Designing a minibinder against a Stachybotrys Ecp2 domain protein

Our target is an Ecp2 effector domain-containing protein from the fungus Stachybotrys, and the sequence we use may represent just one domain of it.

Target sequence: MRVSGLLAIVPLIAGVQSQGVGVGVKFEVSTNLEDCNAARPFVGWAGWYDDVDECNQLLDPVPNPRYGNAARATLVNPGWAVELFSELNCWGDSIYLDTPYACEATASGAVLHSWRLVRT

We start from a helical minibinder of 94 residues: MSWIDEYIEAIRLYAETGDAEAFKAELRRIYRKHAGEKATPENVELFAELSLRYAELVIEYGGEEALEELRRVYADNPVYAFLRDLRSLFAYLQ

Predicted structure:
């Protein structure tokens, strides 16, 4: 774990903390579906309500090989989802995350590079 | 000069000098210059603070390869889109 700023507490019941007020979805990217299912994500991101439909690049301070083709949501507020794309600027093959802890991977195996928060 | 070129040079200088206050001052200047109407006082400060945290991670773990990738990824993106991505990353890490 590269950053010590994550909550280091016992996982709370989902939704007890304010659900990251203003956040629609939190998600994590993994190298592949196997790693995603084994809960081996590399980095995560949060989609803010105010940034709905805006395209975001998958920013990572360590860009070398921690890109992956699989992802899972870890928080989904009702009415929200995330699309992740295999190319920058929300182009290419995509996966859609609307269910917490349900892993998805690109059908082609293409690495994910961008994402956006959407309303369902 | 593009905002991303100015940004990368600011990180390189910070890596050499260790002067966080000079770095944040330069970051405020970059954001004010390039963000247009998005350059609210709150966003200018947020950009400086989050960019300091990001630069420390890049210097510690990413090096020049991370800077080259940053230029490639954000070449056609406005600086306020980068601030959005910084917010998203650091919100997750909290």
């Amino acid at each position: 774990m590269r950053v010590s700023g994550l909550l280091a507490i016992v996982p709370l019941i989902a939704g007890v903390q304010s659900q990251g007020v203003g956040v629609g979805v939190k998600f994590e990217v993994s190298t592949n579906l196997e790693d995603c299912n084994a809960a081996r994500p590399f980095v995560g991101w949060a989609g803010w309500y105010d940034d709905v439909d805006e395209c975001n690049q998958l920013l990572d301070p360590v860009p070398n090989p921690r890109y992956g083709n699989a992802a899972r949501a870890t928080l989904v507020n009702p009415g929200w989802a995330v699309e992740l794309f295999s190319e920058l600027n929300c182009w290419g093959d995509s996966i859609y995350l609307d269910t917490p802890y349900a892993c998805e991977a690109t059908a082609s195996g293409a690495v994910l590079h961008s994402w956006r928060l959407v309303r369902t | 000069m593009s905002w991303i070129d100015e940004y990368i040079e600011a990180i390189r200088l910070y890596a050499e000098t260790g002067d966080a206050e000079a770095f944040k001052a330069e970051l405020r200047r970059i954001y004010r210059k390039h963000a247009g109407e998005k350059a609210t006082p709150e966003n200018v400060e947020l950009f400086a603070e989050l960019s300091l945290r990001y630069a420390e991670l890049v210097i510690e773990y990413g090096g020049e390869e991370a800077l080259e990738e940053l230029r490639r990824v954000y070449a056609d993106n406005p600086v306020y889109a980068f601030l959005r991505d910084l917010r998203s990353l650091f919100a997750y890490l909290q």

The site has two parts. The target's strands present Glu28, Gly44, Trp45, Ala46, Trp48 and Trp115, and its loops present a stretch from Asp51 to Tyr67, along with Leu88 and Asn89. The starting binder lays helix 5 across both parts, while helices 3 and 4 meet the loops.

All the structures and binding effects we discuss come from a predictive model, with no laboratory measurement behind them. Each candidate makes one or two replacements in the best design so far and is compared with it.

Candidate 1. We begin with N77L and S88M. The binder's loop residue Asn77 hydrogen-bonds to the target's Gln57 and Asn89, while Ser88, in helix 5, touches the target's Trp115 and bonds to the Ala46 backbone. If this pair is tested, it should come out far behind the starting design. The binder shifts, with Leu77 against the target's Gln57 and Met88 against its Trp45 and Trp115. Both positions lose their hydrogen bonds, a likely cost, though we cannot divide the blame.

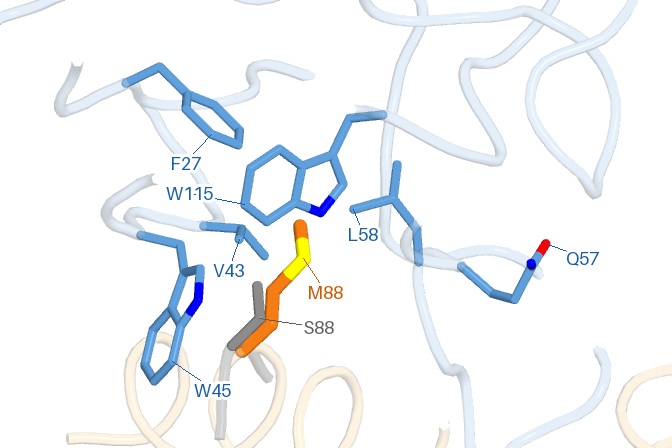
S88M near the target's Trp45 and Trp115, with the old binder laid onto the new pose, the old side chain gray, the new one orange and target residues blue. Each close-up shows one of several predicted models, with close polar atoms joined by dashes; the text goes by what most predictions agree on, which may be fewer bonds.

Candidate 2. Next is R87P, in helix 5, where arginine lies against the target's Trp48 and forms a salt bridge with its Asp51. Once proline is introduced, the binder is predicted to become much weaker. The model cannot place it on the target with confidence. Proline has no backbone amide hydrogen, so it probably disrupts this helix as well as removing the arginine's contacts.

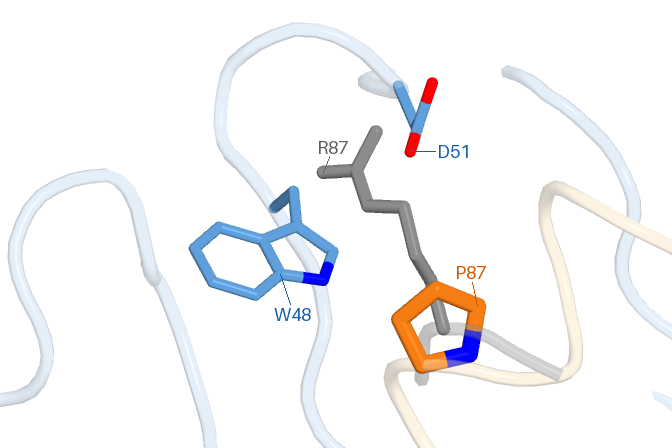
R87P near the target's Trp48 and Asp51, with the variant laid onto the earlier design's pose.

Candidate 3. Here we combine L13R and Y92W. Leu13, in helix 1, has no lasting contact with the target. Tyr92, in helix 5, hydrogen-bonds to the target's Glu28 and covers its Gly44 and Trp45. With both introduced, predicted affinity rises, and we carry both forward. Arg13 makes no lasting contact either, while Trp92 gives up the hydrogen bond and extends to the target's Val43. A broader ring plausibly suits the flat surface over a glycine, but neither replacement is tested alone. Notice that the gain comes even though the binder's Arg87 loses its salt bridge.

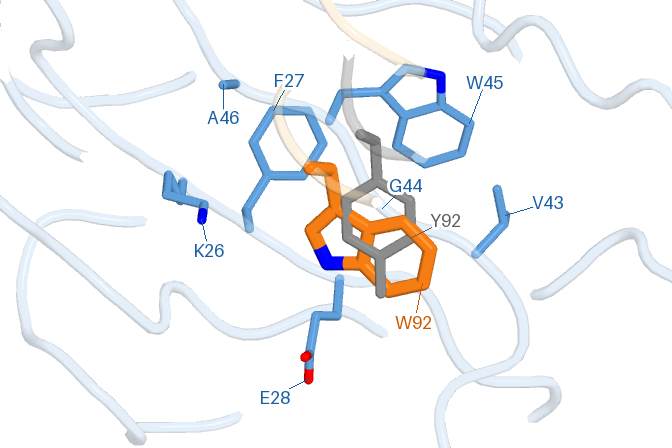
Y92W beside the target's Glu28, Val43, Gly44 and Trp45.

Candidate 4. Now take L89Y, in helix 5, where leucine touches the target's Trp45, Leu59 and Pro61. If it is tested, it should come out ahead of the best design so far, so we keep it. Tyr89 rests against the target's Val43 and Pro61. Aromatic rings stack well on proline, and this one probably spans the gap between strand and loop better than leucine does.

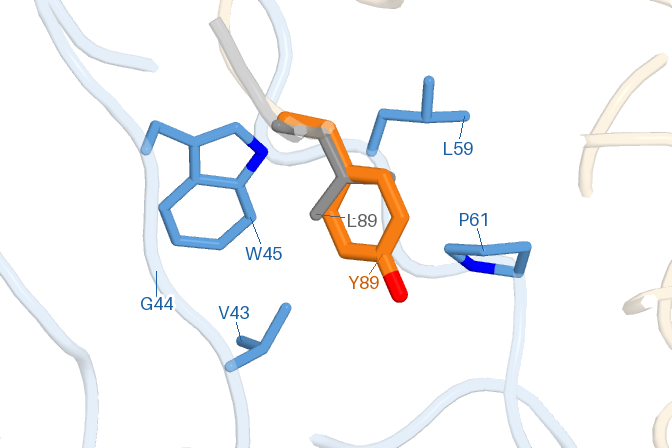
L89Y among the target's Val43, Trp45, Leu59 and Pro61.

Candidate 5. This candidate pairs A66L with W92F. Ala66, in helix 4, makes no consistent target contact, and Trp92 covers the target's Val43, Gly44 and Trp45. Once these are introduced, the modelled binder becomes far weaker. Phe92 trades the target's Val43 for Lys26 and Glu28, and Leu66 meets its Leu59 and Pro61. The binder shifts, and its Tyr54, Phe82 and Asp85 all leave that leucine, which suggests crowding.

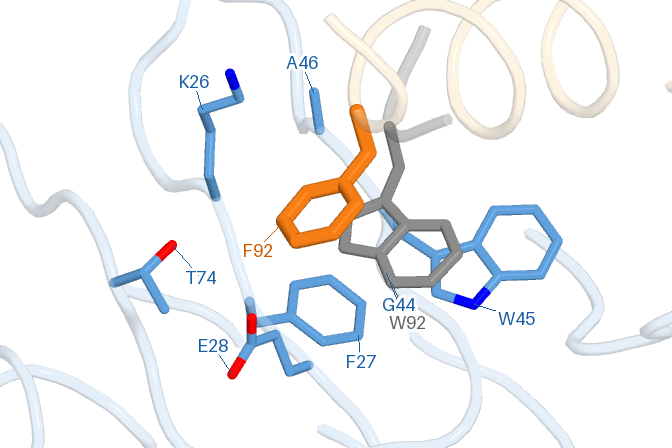
W92F near the target's Lys26, Glu28, Gly44 and Trp45.

Candidate 6. We now make W92F alone, replacing the same tryptophan over the target's Val43, Gly44 and Trp45. With it introduced, computed affinity falls. Phe92 again meets the target's Lys26 and Glu28 and misses Val43, so the larger ring appears to fit better. The loss is smaller than in candidate 5, which implies that A66L does harm of its own there.

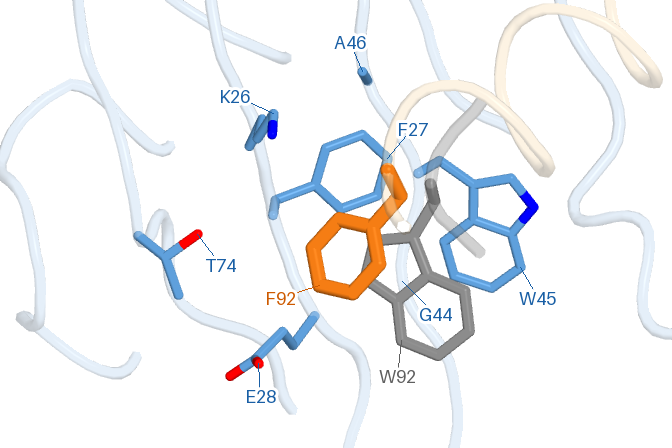
W92F as a single replacement, with the target's Lys26, Glu28, Gly44 and Trp45.

Candidate 7. Consider R84K with Q94W. Arg84, in helix 5, touches the target's Asp51, forms a salt bridge with Glu54, and hydrogen-bonds to Asn56 and the Cys55 backbone. The binder's last residue, Gln94, meets the target's Gly15 and Gln19. If the pair is tested, it should come out far behind the best design so far. Lys84 keeps the hydrogen bonds but loses the salt bridge, and Trp94 moves to the target's Ile13. Either could matter, and these modest changes do not readily explain so large a loss.

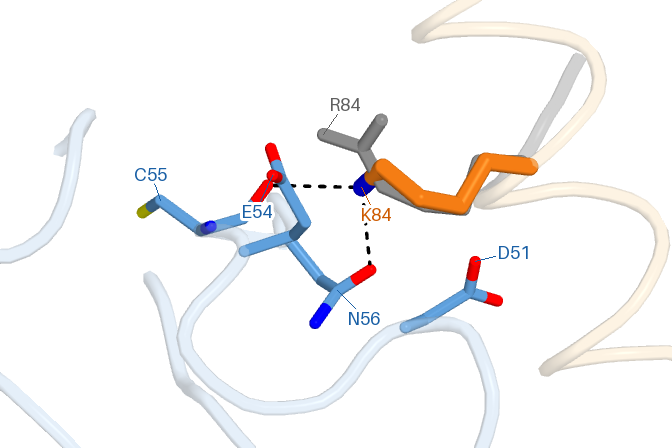
R84K beside the target's Asp51, Glu54, Cys55 and Asn56.

Candidate 8. Next come F82D and Q94E. Phe82, in helix 5, sits against the target's Leu59, and Gln94 again starts beside its Gly15 and Gln19. Once both are introduced, the binder is expected to become much weaker. Asp82 has no stable contact, and Glu94 only grazes the target's Lys26. The binder's Tyr74, Asp85 and Leu86 also lose Leu59. A charge probably unsettles this hydrophobic cluster, although we cannot separate that from the change at the tail.

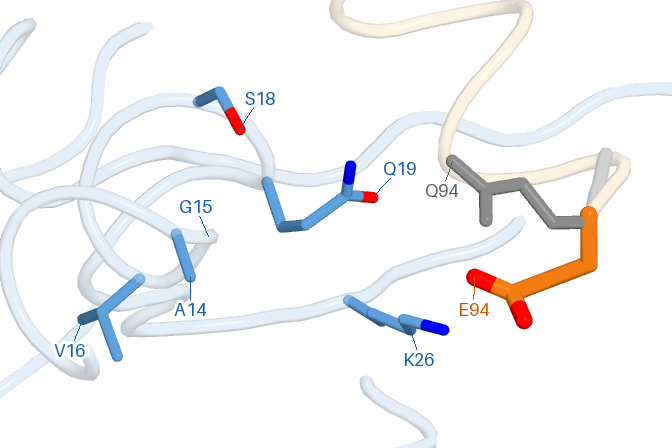
Q94E near the target's Gly15, Gln19 and Lys26.

Candidate 9. We turn to D85M, in helix 5. Aspartate touches the target's Asn56 and Leu59 and hydrogen-bonds to its Gln57 backbone. With methionine introduced, predicted affinity rises, and this becomes the best design so far. Met85 only brushes the target's Trp45 and Gln57, so its own contacts explain little. However, the binder's Glu69 and Leu70 now reach Leu59, although its Tyr54 lets go. Removing a charge beside that leucine may make the patch easier to bury.

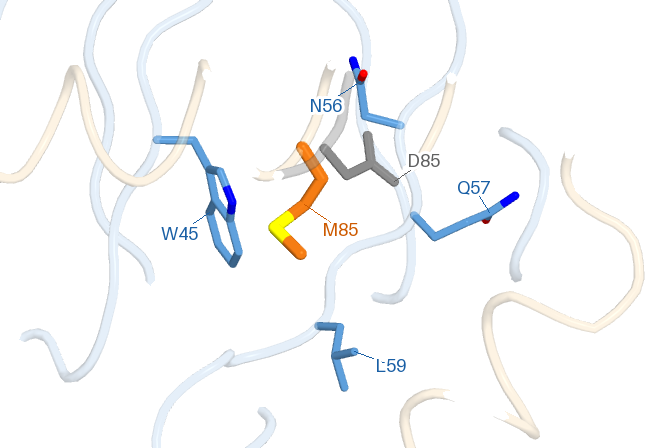
D85M among the target's Trp45, Asn56, Gln57 and Leu59.

Candidate 10. In helix 4 we make Y74W, where tyrosine lies against the target's Gln57 and Leu59. If it is tested, it should come out behind the best design so far. Trp74 retains only Gln57, and the binder's Glu69 loses its packing against the target's Tyr67. The bulkier ring probably cannot settle into the same space.

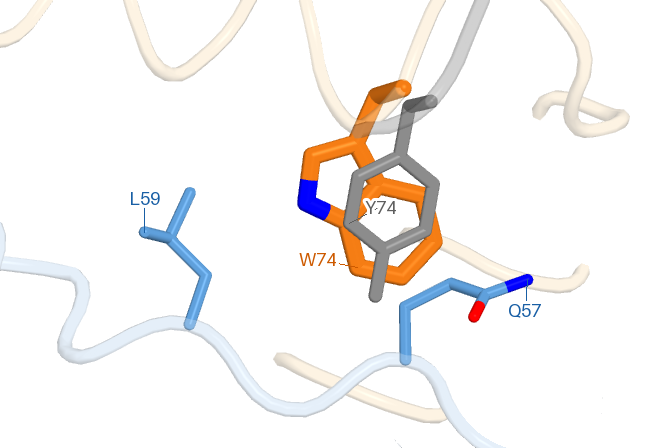
Y74W beside the target's Gln57 and Leu59.

Candidate 11. One residue earlier is V73G, where valine also touches the target's Gln57 and Leu59. Once glycine is introduced, the binder becomes weaker in the model. Gly73 makes only glancing contact with the target's Gln57 and Leu88, and the binder's Asn77 loses its hydrogen bond to Gln57. Glycine likely leaves a gap and loosens the helix.

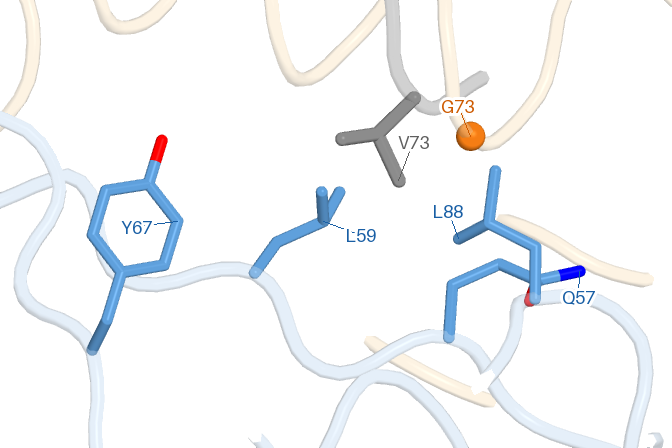
V73G near the target's Gln57, Leu59 and Leu88.

Candidate 12. Back in helix 5, A91Q replaces an alanine resting on the target's Trp48. With it introduced, computed affinity holds steady, so we keep alanine. Gln91 preserves that contact and adds the target's Val23 and Ala46. There seems to be room here, with little reward for filling it.

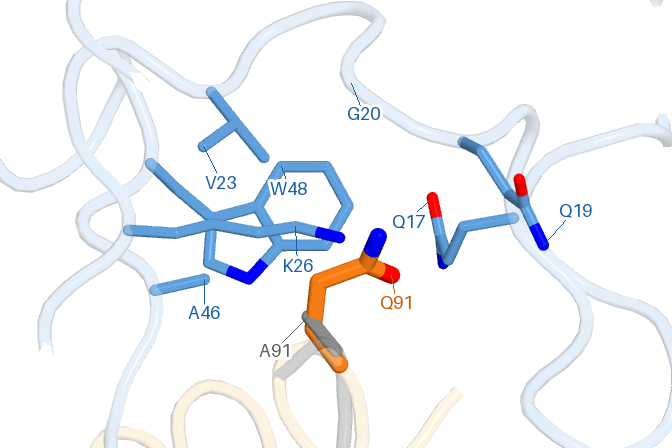
A91Q beside the target's Val23, Ala46 and Trp48.

Candidate 13. Now we make S88N. Serine sits against the target's Trp45 and Trp115 and hydrogen-bonds to Ala46, including a bond from backbone to backbone. If this is tested, it should come out level with the best design so far, and serine stays. Asn88 keeps both tryptophan contacts and the backbone pairing, and it hydrogen-bonds to the target's Trp48. Either compact polar residue apparently lets the two backbones stay close.

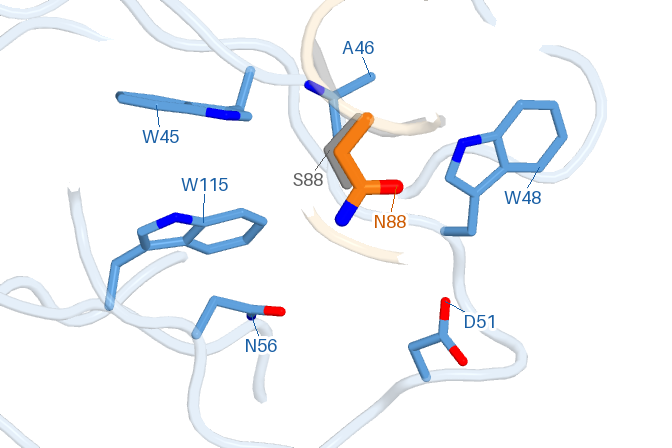
S88N among the target's Trp45, Ala46, Trp48 and Trp115.

Candidate 14. In helix 3, Y54K replaces a tyrosine that touches the target's Pro61. Once lysine is introduced, the predicted binder is neither tighter nor weaker, and we retain tyrosine. Lys54 lies along the target's Pro61 and Val62 and forms a salt bridge with Asp60. The charge pair may simply make up for the lost ring.

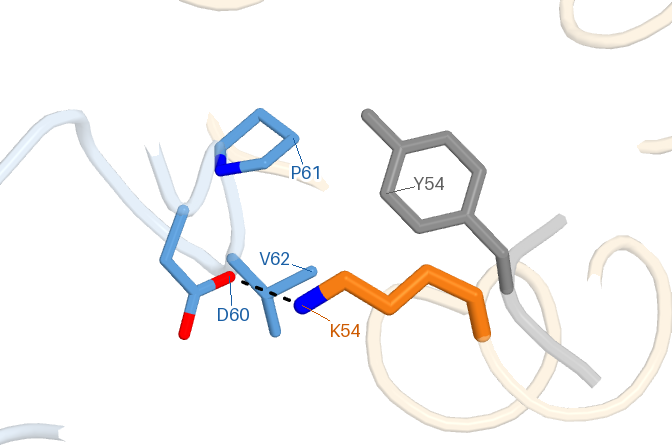
Y54K beside the target's Asp60, Pro61 and Val62.

Candidate 15. We revisit position 89 with Y89A, where tyrosine spans the target's Val43 and Pro61. With alanine introduced, modelled affinity falls. Ala89 touches only the target's Trp45. Since tyrosine outperforms both leucine and alanine, its reach across the two parts of the site probably matters.

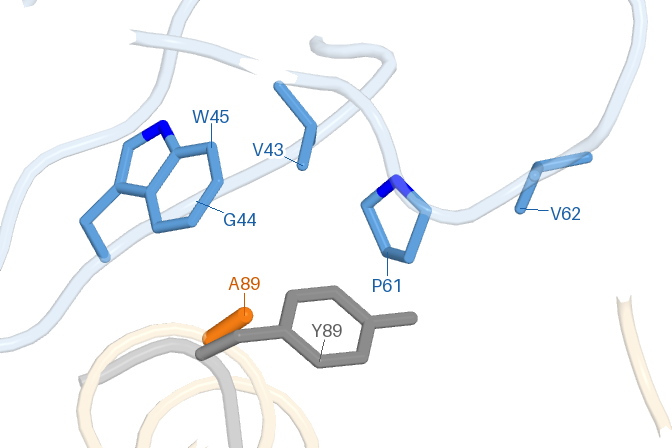
Y89A near the target's Val43, Trp45 and Pro61.

Candidate 16. Next is V73L, again replacing the valine against the target's Gln57 and Leu59. If it is tested, it should come out behind the best design so far. Leu73 keeps Leu59 but exchanges Gln57 for the target's Leu88, while the binder's Glu69, Leu70 and Asn77 each lose a packing contact. With glycine also unfavorable, this spot seems to need something about the size of valine.

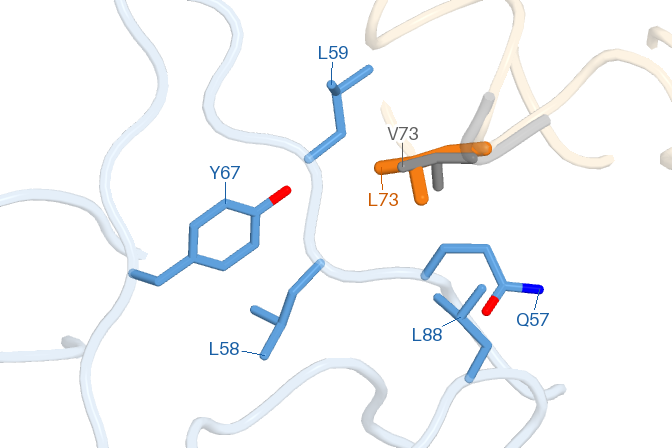
V73L among the target's Gln57, Leu59, Tyr67 and Leu88.

Candidate 17. Here we pair E42Y with R84Y. Glu42, in helix 3, has no regular target contact, while Arg84 engages the target's Asp51, Glu54, Cys55 and Asn56. Once both are introduced, the binder is expected to be neither tighter nor weaker, so we adopt neither. The pose changes, and Tyr84 keeps only Asp51. Tyr42 meets the target's N-terminal segment, hydrogen-bonding to the backbone of Leu12 and Val16. A gain there may offset a loss at position 84, but the pair cannot establish that.

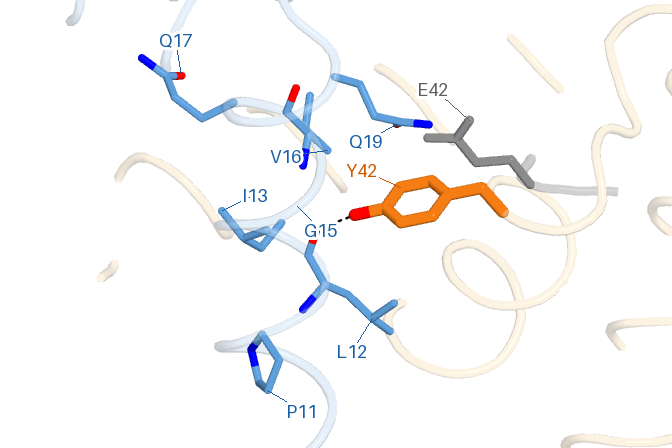
E42Y beside the target's Leu12, Gly15, Val16 and Gln19.

Candidate 18. With A91E we return to the alanine on the target's Trp48. When glutamate is introduced, predicted affinity holds steady, and alanine again stays. Glu91 touches the target's Ala46 and Trp48 and forms a salt bridge with Lys26, while the binder's Arg87 loses its bridge to Asp51. As with glutamine, the position looks tolerant.

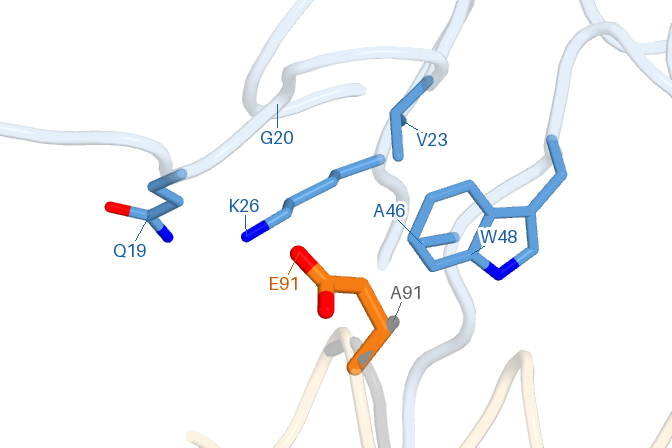
A91E near the target's Lys26, Ala46 and Trp48.

Candidate 19. We make E69K and Y74Q, both in helix 4. Glu69 touches the target's Leu59 and Pro65 and hydrogen-bonds to its Tyr67, while Tyr74 lies against Gln57 and Leu59. If the pair is tested, it should come out far behind the best design so far. Lys69 keeps only Leu59, and Gln74 moves to the target's Asn89. The binder's Val73 and Asn77 also lose contacts, so helix 4 appears to lose much of its hold, through either replacement or both.

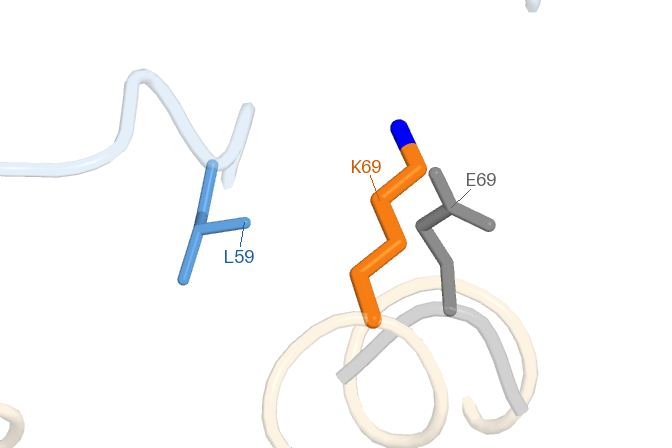
E69K near the target's Leu59, with the old binder laid onto the new pose.

The best design overall is candidate 9, which carries L13R, D85M, L89Y and Y92W. It has a confidently modelled interface and is predicted to bind far better than the starting design.

Final sequence: MSWIDEYIEAIRRYAETGDAEAFKAELRRIYRKHAGEKATPENVELFAELSLRYAELVIEYGGEEALEELRRVYADNPVYAFLRMLRSYFAWLQ

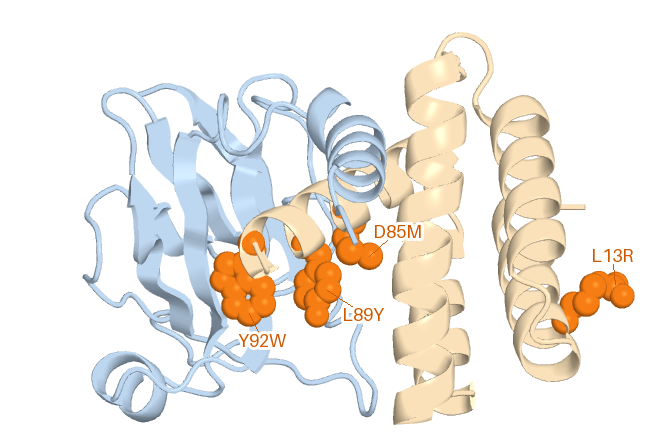
The whole final complex, with the target pale blue, the binder pale orange and the side chains that differ from the start as orange spheres.

So what does this target want from a binder? The predictions favor an unbroken helix 5 carrying large aromatic rings: tryptophan at 92 over the target's Val43, Gly44 and Trp45, and tyrosine at 89 between its Val43 and Pro61. At binder position 85 they prefer methionine to aspartate, and at 88 they accept serine or asparagine, both of which preserve the backbone bond to the target's Ala46.

Around the target's Gln57 and Leu59, they favor a close fit, with valine at binder position 73 and tyrosine at 74. The binder's Glu69, Asn77, Phe82 and Arg84 look worth keeping, though each is changed only as part of a pair. Positions 54 and 91 tolerate the polar replacements tried, but their new salt bridges bring no predicted gain.

The predictions argue against proline at 87, smaller side chains at 89 or 92, glycine at 73, and extra bulk at 66, 73 or 74. More tentatively, they discourage acidic residues at 82 and 85, where helix 5 faces the target's Leu59.